Nanobody edits against a bacterial BLUF domain

A tyrosine on a β-strand, offering both an aromatic ring and a hydroxyl, is the landmark of this site on a bacterial BLUF domain-containing protein. Every structure and binding verdict here comes from prediction, with nothing measured.

Target sequence: MHHIIYLSLAVKPFTSEQLEKLLAVARRRNTELAITGILFYGNERFLQVLEGEEEAVRAVYASIKRDPRHQNIITYANKPITQRAFTLP

Starting nanobody: QVQLQESGGGLVQPGGSLRLSCAASGTSSRLYLMGWYRQAPGKERELVASILFFGYTEYAESVEGRFTISRDNVKNTLYLQMNSLKPEDTAMYYCRDILSDSWGQGTQVTVSS

Backbone model:
Amino acid sequence: MHHIIYLSLAVKPFTSEQLEKLLAVARRRNTELAITGILFYGNERFLQVLEGEEEAVRAVYASIKRDPRHQNIITYANKPITQRAFTLP
Amino acid sequence: QVQLQESGGGLVQPGGSLRLSCAASGTSSRLYLMGWYRQAPGKERELVASILFFGYTEYAESVEGRFTISRDNVKNTLYLQMNSLKPEDTAMYYCRDILSDSWGQGTQVTVSS
């Protein structure tokens, strides 16, 4: 079990509709990969927790880092964990 | 904007302990990521410890095992318990709400050799 926690800055402010679409895509992907966590957006910044198998979490984070809709990505944590803190994808 | 007020700094002998507090107030709804920073004379401000709203913590290597960050969500207060203090811990200590980039005014900690 592994987690990655990161911060980032949105390139442009997200509307509610854009956030709903982002969450829908993220939840589907995370469900397929058995990834749980949380995504917060406020002050044009993202904070996300990704929990799951190391290879899956690292692959998802690599895709997140390539997403041009945000920048200034800071990895807050990237390490093994003993149990999940969240139950939802 | 959240308003942050530090307290609990002072003069302490090496090996001693202090507990810093940071009271948060204002219009912000949720404080998702809070941290303690310090700045020694002539040095850059550095992250000492941080805590997420669900209790996950991170520490600078230099303080791990000696300092403990915690929070009281009822009182909206962030704490830093500092044990086994060393002269190199002498600095101005700041509380920060990291996502809003809001800072307190700081509280001085001095560890006399």

Residues are numbered sequentially along each chain, without an antibody scheme. Every edit is in the binder, and each mutant is built on and compared with the current lead, initially the starting nanobody. Its CDR2 lies across the target's strands, including the landmark Tyr76, with CDR1 and CDR3 alongside.

Problem 1. Is Glu58Asn likely to harm binding? Solution: Yes, it is likely harmful. In CDR2, Glu58 rests against target Tyr76 and forms a salt bridge with target Lys79. Neutral asparagine cannot keep that charge pair, which may explain the loss, although the mutant has no reliable pose to inspect.

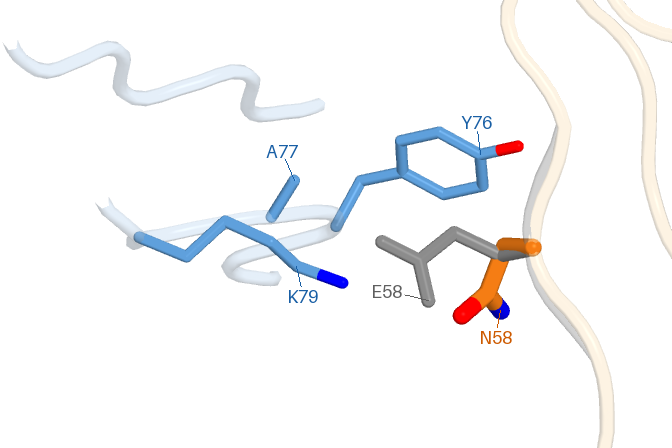
Glu58Asn, overlaid on the earlier pose near Tyr76 and Lys79, with the old side chain gray, the new one orange and target residues blue. In every panel, a dashed line is a polar contact in that particular model; the text follows the consensus of the predictions, so the two can differ.

Problem 2. Is Ser100Arg a predicted gain, loss or wash? Solution: A wash. Ser100 in CDR3 only grazes the target's loop residue Asn43. Arginine makes a backbone hydrogen bond there, but its charge finds no partner.

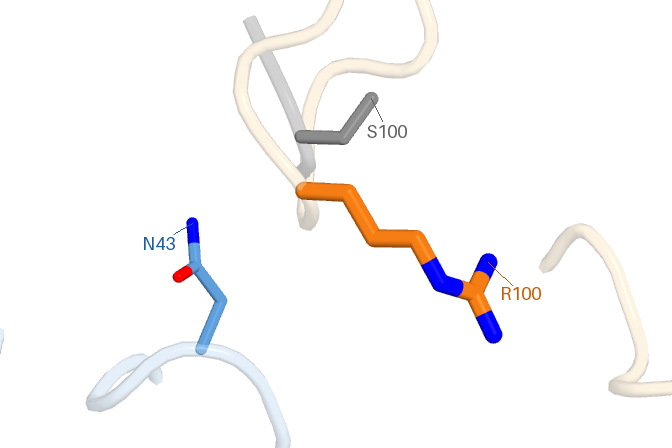
Ser100Arg beside target Asn43.

Problem 3. Should Tyr56Val make the binder stickier? Solution: No, it is predicted to be far less sticky. Tyr56 in CDR2 covers target His3, Ile5, Tyr76 and Ala77 and hydrogen-bonds to Lys79. Short, branched valine probably cannot span that surface, and no dependable pose emerges.

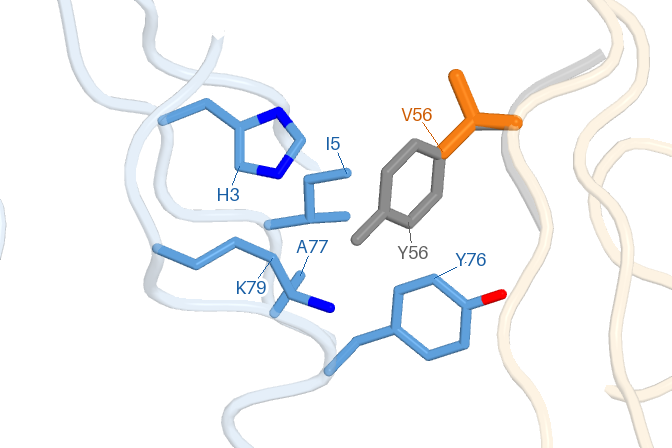
Tyr56Val, overlaid on the earlier pose near target His3, Ile5, Tyr76, Ala77 and Lys79.

Problem 4. Is a gain, a loss or no change expected from Tyr32Leu/Leu99Met? Solution: A gain. In CDR1, Leu32 keeps the tyrosine's contact with target Phe40 and adds target Leu47. In CDR3, Met99 retains target Leu47 and trades Phe40 for Arg45. These nonpolar chains may fit the patch better, but neither edit can be credited alone. This mutant becomes the current lead.

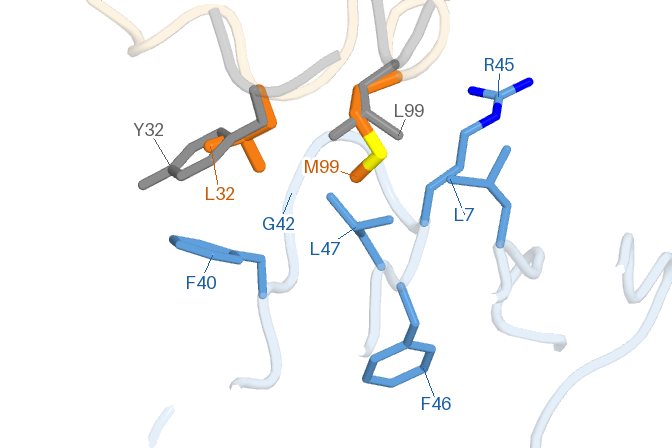
Tyr32Leu/Leu99Met near target Phe40, Arg45 and Leu47.

Problem 5. Does Leu33Ile/Glu58Tyr give better predicted affinity than the current lead has? Solution: No, poorer affinity. In CDR1, Ile33 keeps target Tyr76 but exchanges target Leu7 for Leu47. Tyr58 gives up the Lys79 salt bridge and hardly meets Tyr76, while binder Ser50 loses its hold on that tyrosine. Either edit could be responsible.

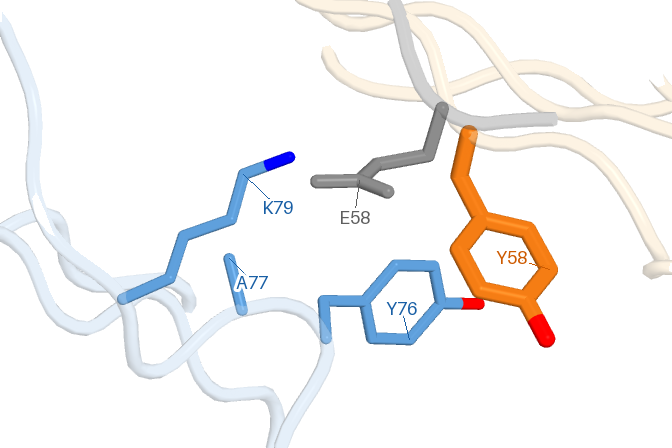
Glu58Tyr near target Tyr76, Ala77 and Lys79.

Problem 6. Is Phe53Leu/Asp101Lys predicted to favour or disfavour binding? Solution: It strongly disfavours binding. In the current lead, CDR2's Phe53 sits against target Ile38 and Phe40, and CDR3's Asp101 brushes target Arg45. Losing the ring and placing a positive charge near arginine are both plausible causes, and the mutant's pose is too uncertain to say more.

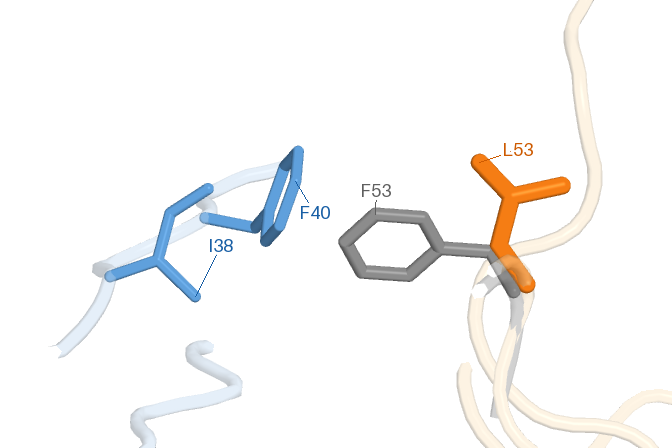
Phe53Leu, overlaid on the earlier pose near target Ile38 and Phe40.

Problem 7. Is Tyr56Arg likely to harm binding? Solution: Yes, it is likely very harmful. Arginine keeps a hydrogen bond to target His3, and adds a salt bridge with Glu51 and a hydrogen bond to the Gln83 backbone. However, it abandons target Ile5, Tyr76, Ala77 and Lys79. The new polar links apparently cannot replace the ring's coverage.

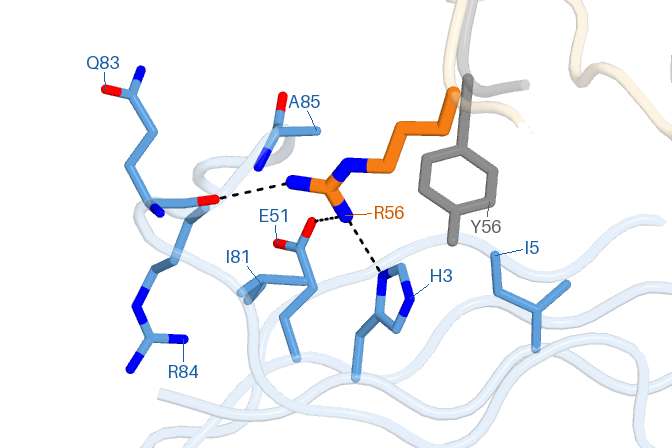
Tyr56Arg near target His3, Ile5, Glu51 and Gln83.

Problem 8. Is Ile98Glu a predicted gain, loss or wash? Solution: A gain. Ile98 in CDR3 only skims target Leu7, whereas glutamate lies against target Tyr76 and hydrogen-bonds to it, as binder Ser50 loses its own bond there. A carboxylate is a good acceptor for a tyrosine hydroxyl, which plausibly explains the benefit. This mutant becomes the current lead.

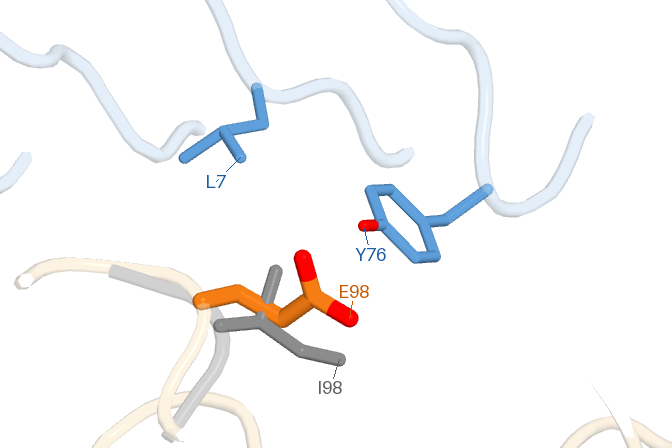
Ile98Glu near target Leu7 and Tyr76.

Problem 9. On this newer lead, should Glu58Asn make the binder stickier? Solution: No, it is predicted to be far less sticky. Asparagine exchanges the salt bridge with target Lys79 for a hydrogen bond to the Tyr76 backbone, and binder Phe53 slips off target Ile38 and Phe86. The charge pair may help hold CDR2 in place.

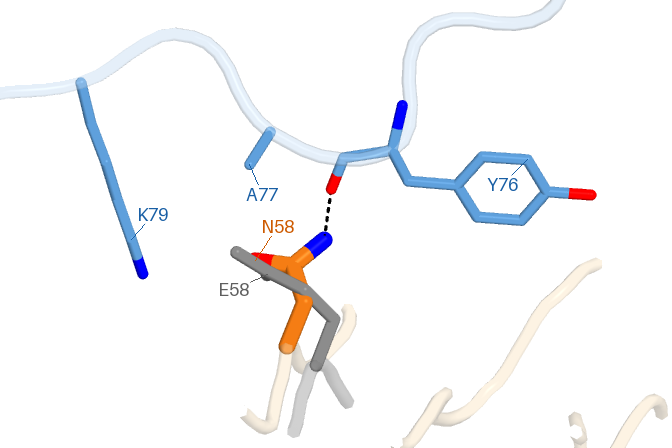
Glu58Asn near target Tyr76, Ala77 and Lys79.

Problem 10. Is a gain, a loss or no change expected from Ser100Tyr? Solution: Essentially no change. The tyrosine leans on target Asn43, which serine scarcely reaches, and binder Met99 gains a backbone hydrogen bond to the same residue. Extra contact with this loop does not guarantee a benefit.

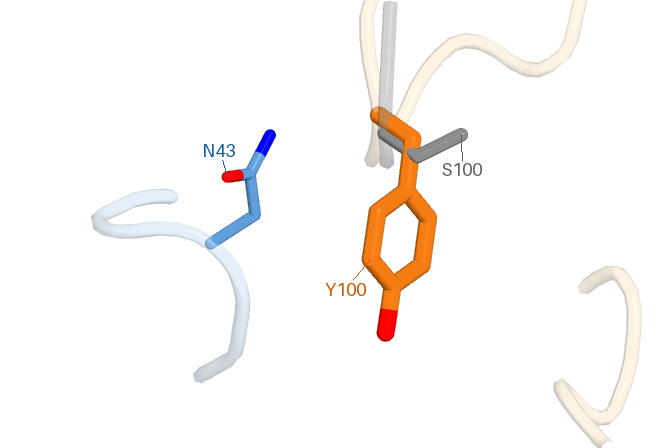
Ser100Tyr beside target Asn43.

Problem 11. Does Ser100Met give better predicted affinity than the current lead has? Solution: Yes, better affinity. Methionine nestles against target Asn43, and both it and binder Met99 make backbone hydrogen bonds there, though binder Leu32 leaves target Leu47. Arginine and tyrosine each supplied only part of this arrangement, so the combination may be what counts. This mutant becomes the current lead.

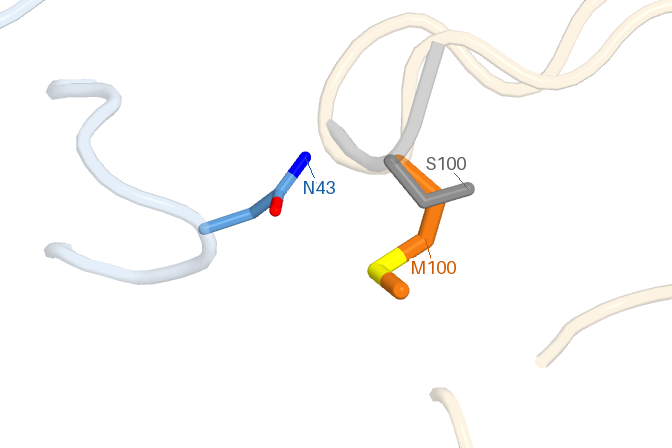
Ser100Met beside target Asn43.

Problem 12. Is Leu33Phe predicted to favour or disfavour binding? Solution: It disfavours binding. The ring keeps leucine's contacts with target Leu47 and Tyr76 and adds Leu7. Its neighbours rearrange, however: binder Ser50 regains its hydrogen bond to Tyr76, but Glu98 loses its own, and Tyr56 loses its bond to target His3. The extra bulk may unsettle the fit.

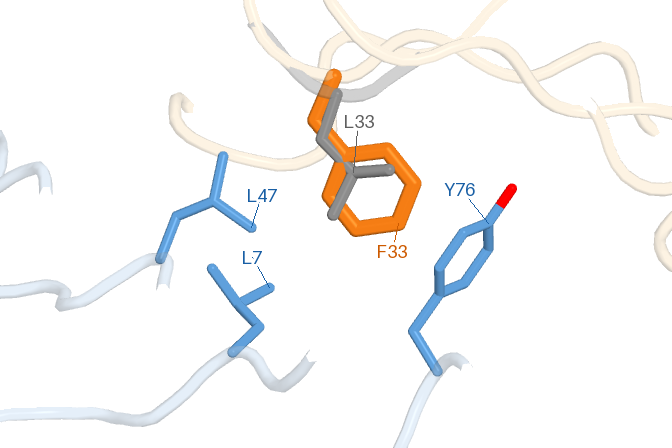
Leu33Phe near target Leu7, Leu47 and Tyr76.

Problem 13. Is Ser50Thr/Tyr56Glu likely to harm binding? Solution: Yes, it is likely harmful. In CDR2, Thr50 touches target Tyr76 as serine does. Glu56 forms a salt bridge with target Lys79 and still touches His3, but loses the His3 hydrogen bond and leaves Ile5 and Ala77. The missing ring is the likelier cause, though the edits are not tested separately.

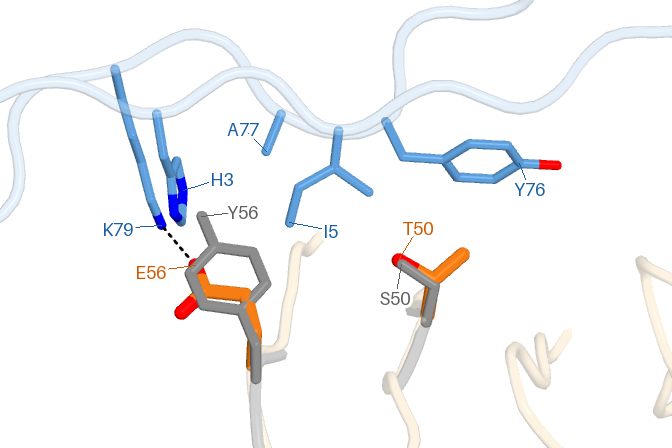
Ser50Thr/Tyr56Glu near target His3, Ile5, Tyr76, Ala77 and Lys79.

Problem 14. Is Phe53Tyr a predicted gain, loss or wash? Solution: A large loss. Phenylalanine fits among target Ile38, Phe40 and Phe86, while tyrosine keeps no consistent contact with the target. This hydrophobic cluster probably has no room or partner for the added hydroxyl.

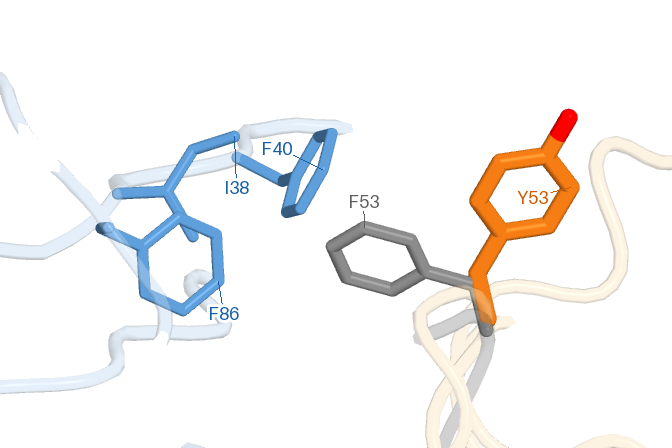
Phe53Tyr near target Ile38, Phe40 and Phe86.

Problem 15. Should Leu33Asn make the binder stickier? Solution: No, it is predicted to be far less sticky. Leucine sits against target Leu47 and Tyr76, and the mutant cannot be placed reliably. Asparagine is similar in size, so its polar amide is the likely mismatch on this greasy surface.

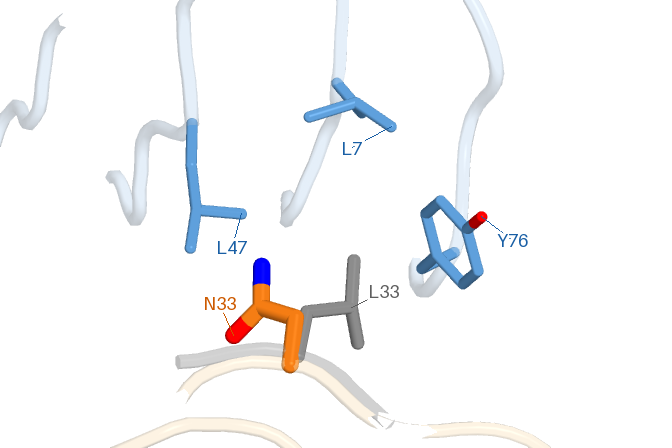
Leu33Asn, overlaid on the earlier pose near target Leu7, Leu47 and Tyr76.

Problem 16. Is a gain, a loss or no change expected from Tyr56Ser/Glu98Ile? Solution: A large loss. Serine merely grazes target His3 and Ile5, giving up the tyrosine's hydrogen bond and coverage. Isoleucine touches target Tyr76 but cannot hydrogen-bond to it. Earlier mutants suggest that both edits cost something, in unknown shares.

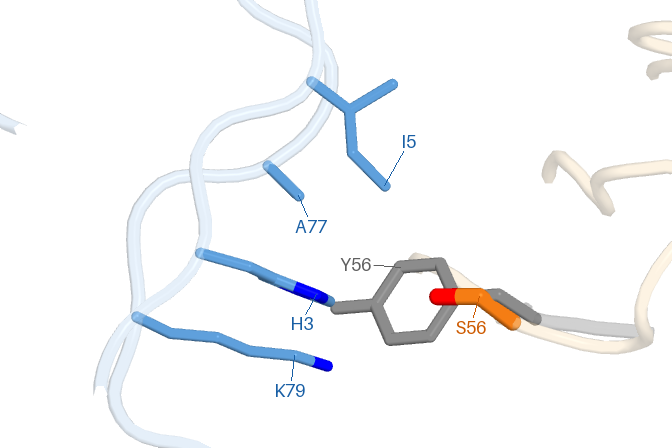
Tyr56Ser near target His3, Ile5, Ala77 and Lys79.

Problem 17. Does Leu33Arg/Asp101Glu give better predicted affinity than the current lead has? Solution: No, far poorer affinity. Arginine brings a charge where leucine meets target Leu47 and Tyr76. Glutamate keeps the charge of Asp101, which now forms a salt bridge with target Arg45, but lengthens the chain. Arginine seems the likelier culprit, though neither edit is isolated and no trustworthy pose emerges.

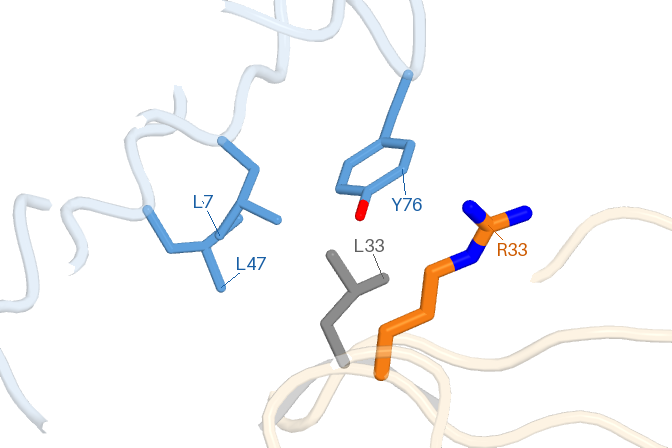
Leu33Arg, overlaid on the earlier pose near target Leu7, Leu47 and Tyr76.

Problem 18. On the current lead, is Tyr56Arg predicted to favour or disfavour binding? Solution: It strongly disfavours binding. Arginine preserves the contact and hydrogen bond with target His3 but leaves Ile5 and Ala77. Again, the ring's nonpolar coverage appears to be what is missed.

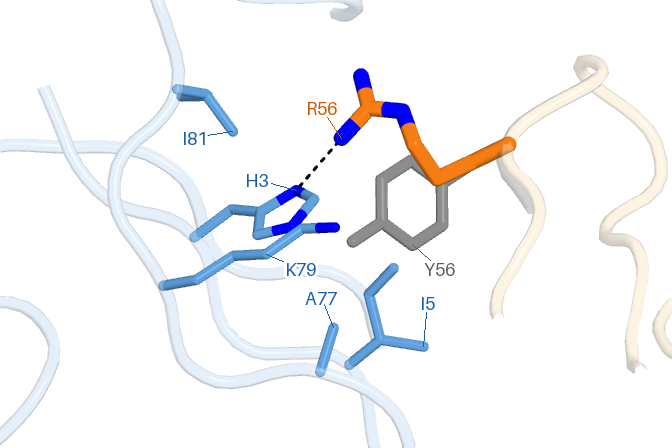
Tyr56Arg near target His3, Ile5 and Ala77.

Problem 19. Is Phe53Val likely to harm binding? Solution: Yes, it is likely very harmful. Valine loses target Ile38 and Phe86 and only just reaches Phe40. Binder Phe54 shifts onto Ile38 and Phe40, leaving its own partners, target Val49 and Ala85. Valine seems too small to fill the cluster.

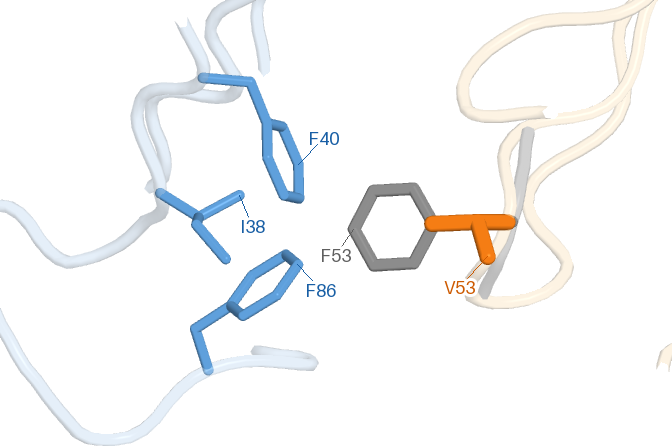
Phe53Val near target Ile38, Phe40 and Phe86.

The best design carries Tyr32Leu/Ile98Glu/Leu99Met/Ser100Met. It is predicted to bind far better than the starting nanobody, with a confidently modelled interface.

Final sequence: QVQLQESGGGLVQPGGSLRLSCAASGTSSRLLLMGWYRQAPGKERELVASILFFGYTEYAESVEGRFTISRDNVKNTLYLQMNSLKPEDTAMYYCRDEMMDSWGQGTQVTVSS

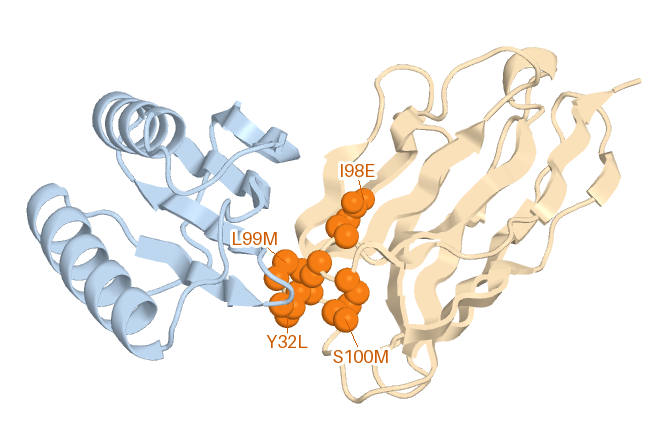
The final complex, with the target pale blue, the binder pale orange and side chains that differ from the start as orange spheres.

For this target, the predictions favour a close nonpolar fit across the strands, supported by well-placed polar links. In CDR2, they favour phenylalanine at 53 among target Ile38, Phe40 and Phe86, tyrosine at 56 over His3, Ile5 and Ala77, and glutamate at 58 for Lys79. Binder Leu52 and Phe54 extend the hydrophobic contact but are untested. In CDR1, leucine at 33 suits target Leu47 and Tyr76. In CDR3, glutamate at 98 pairs with Tyr76 and methionine at 100 with Asn43. Leu32 and Met99 are favoured as a pair, and Asp101 meets target Arg45, though its own contribution is unresolved.

The predictions argue against polar or bulkier residues at binder position 33, a smaller side chain or added hydroxyl at 53, giving up the ring at 56, and removing the negative charge at 58.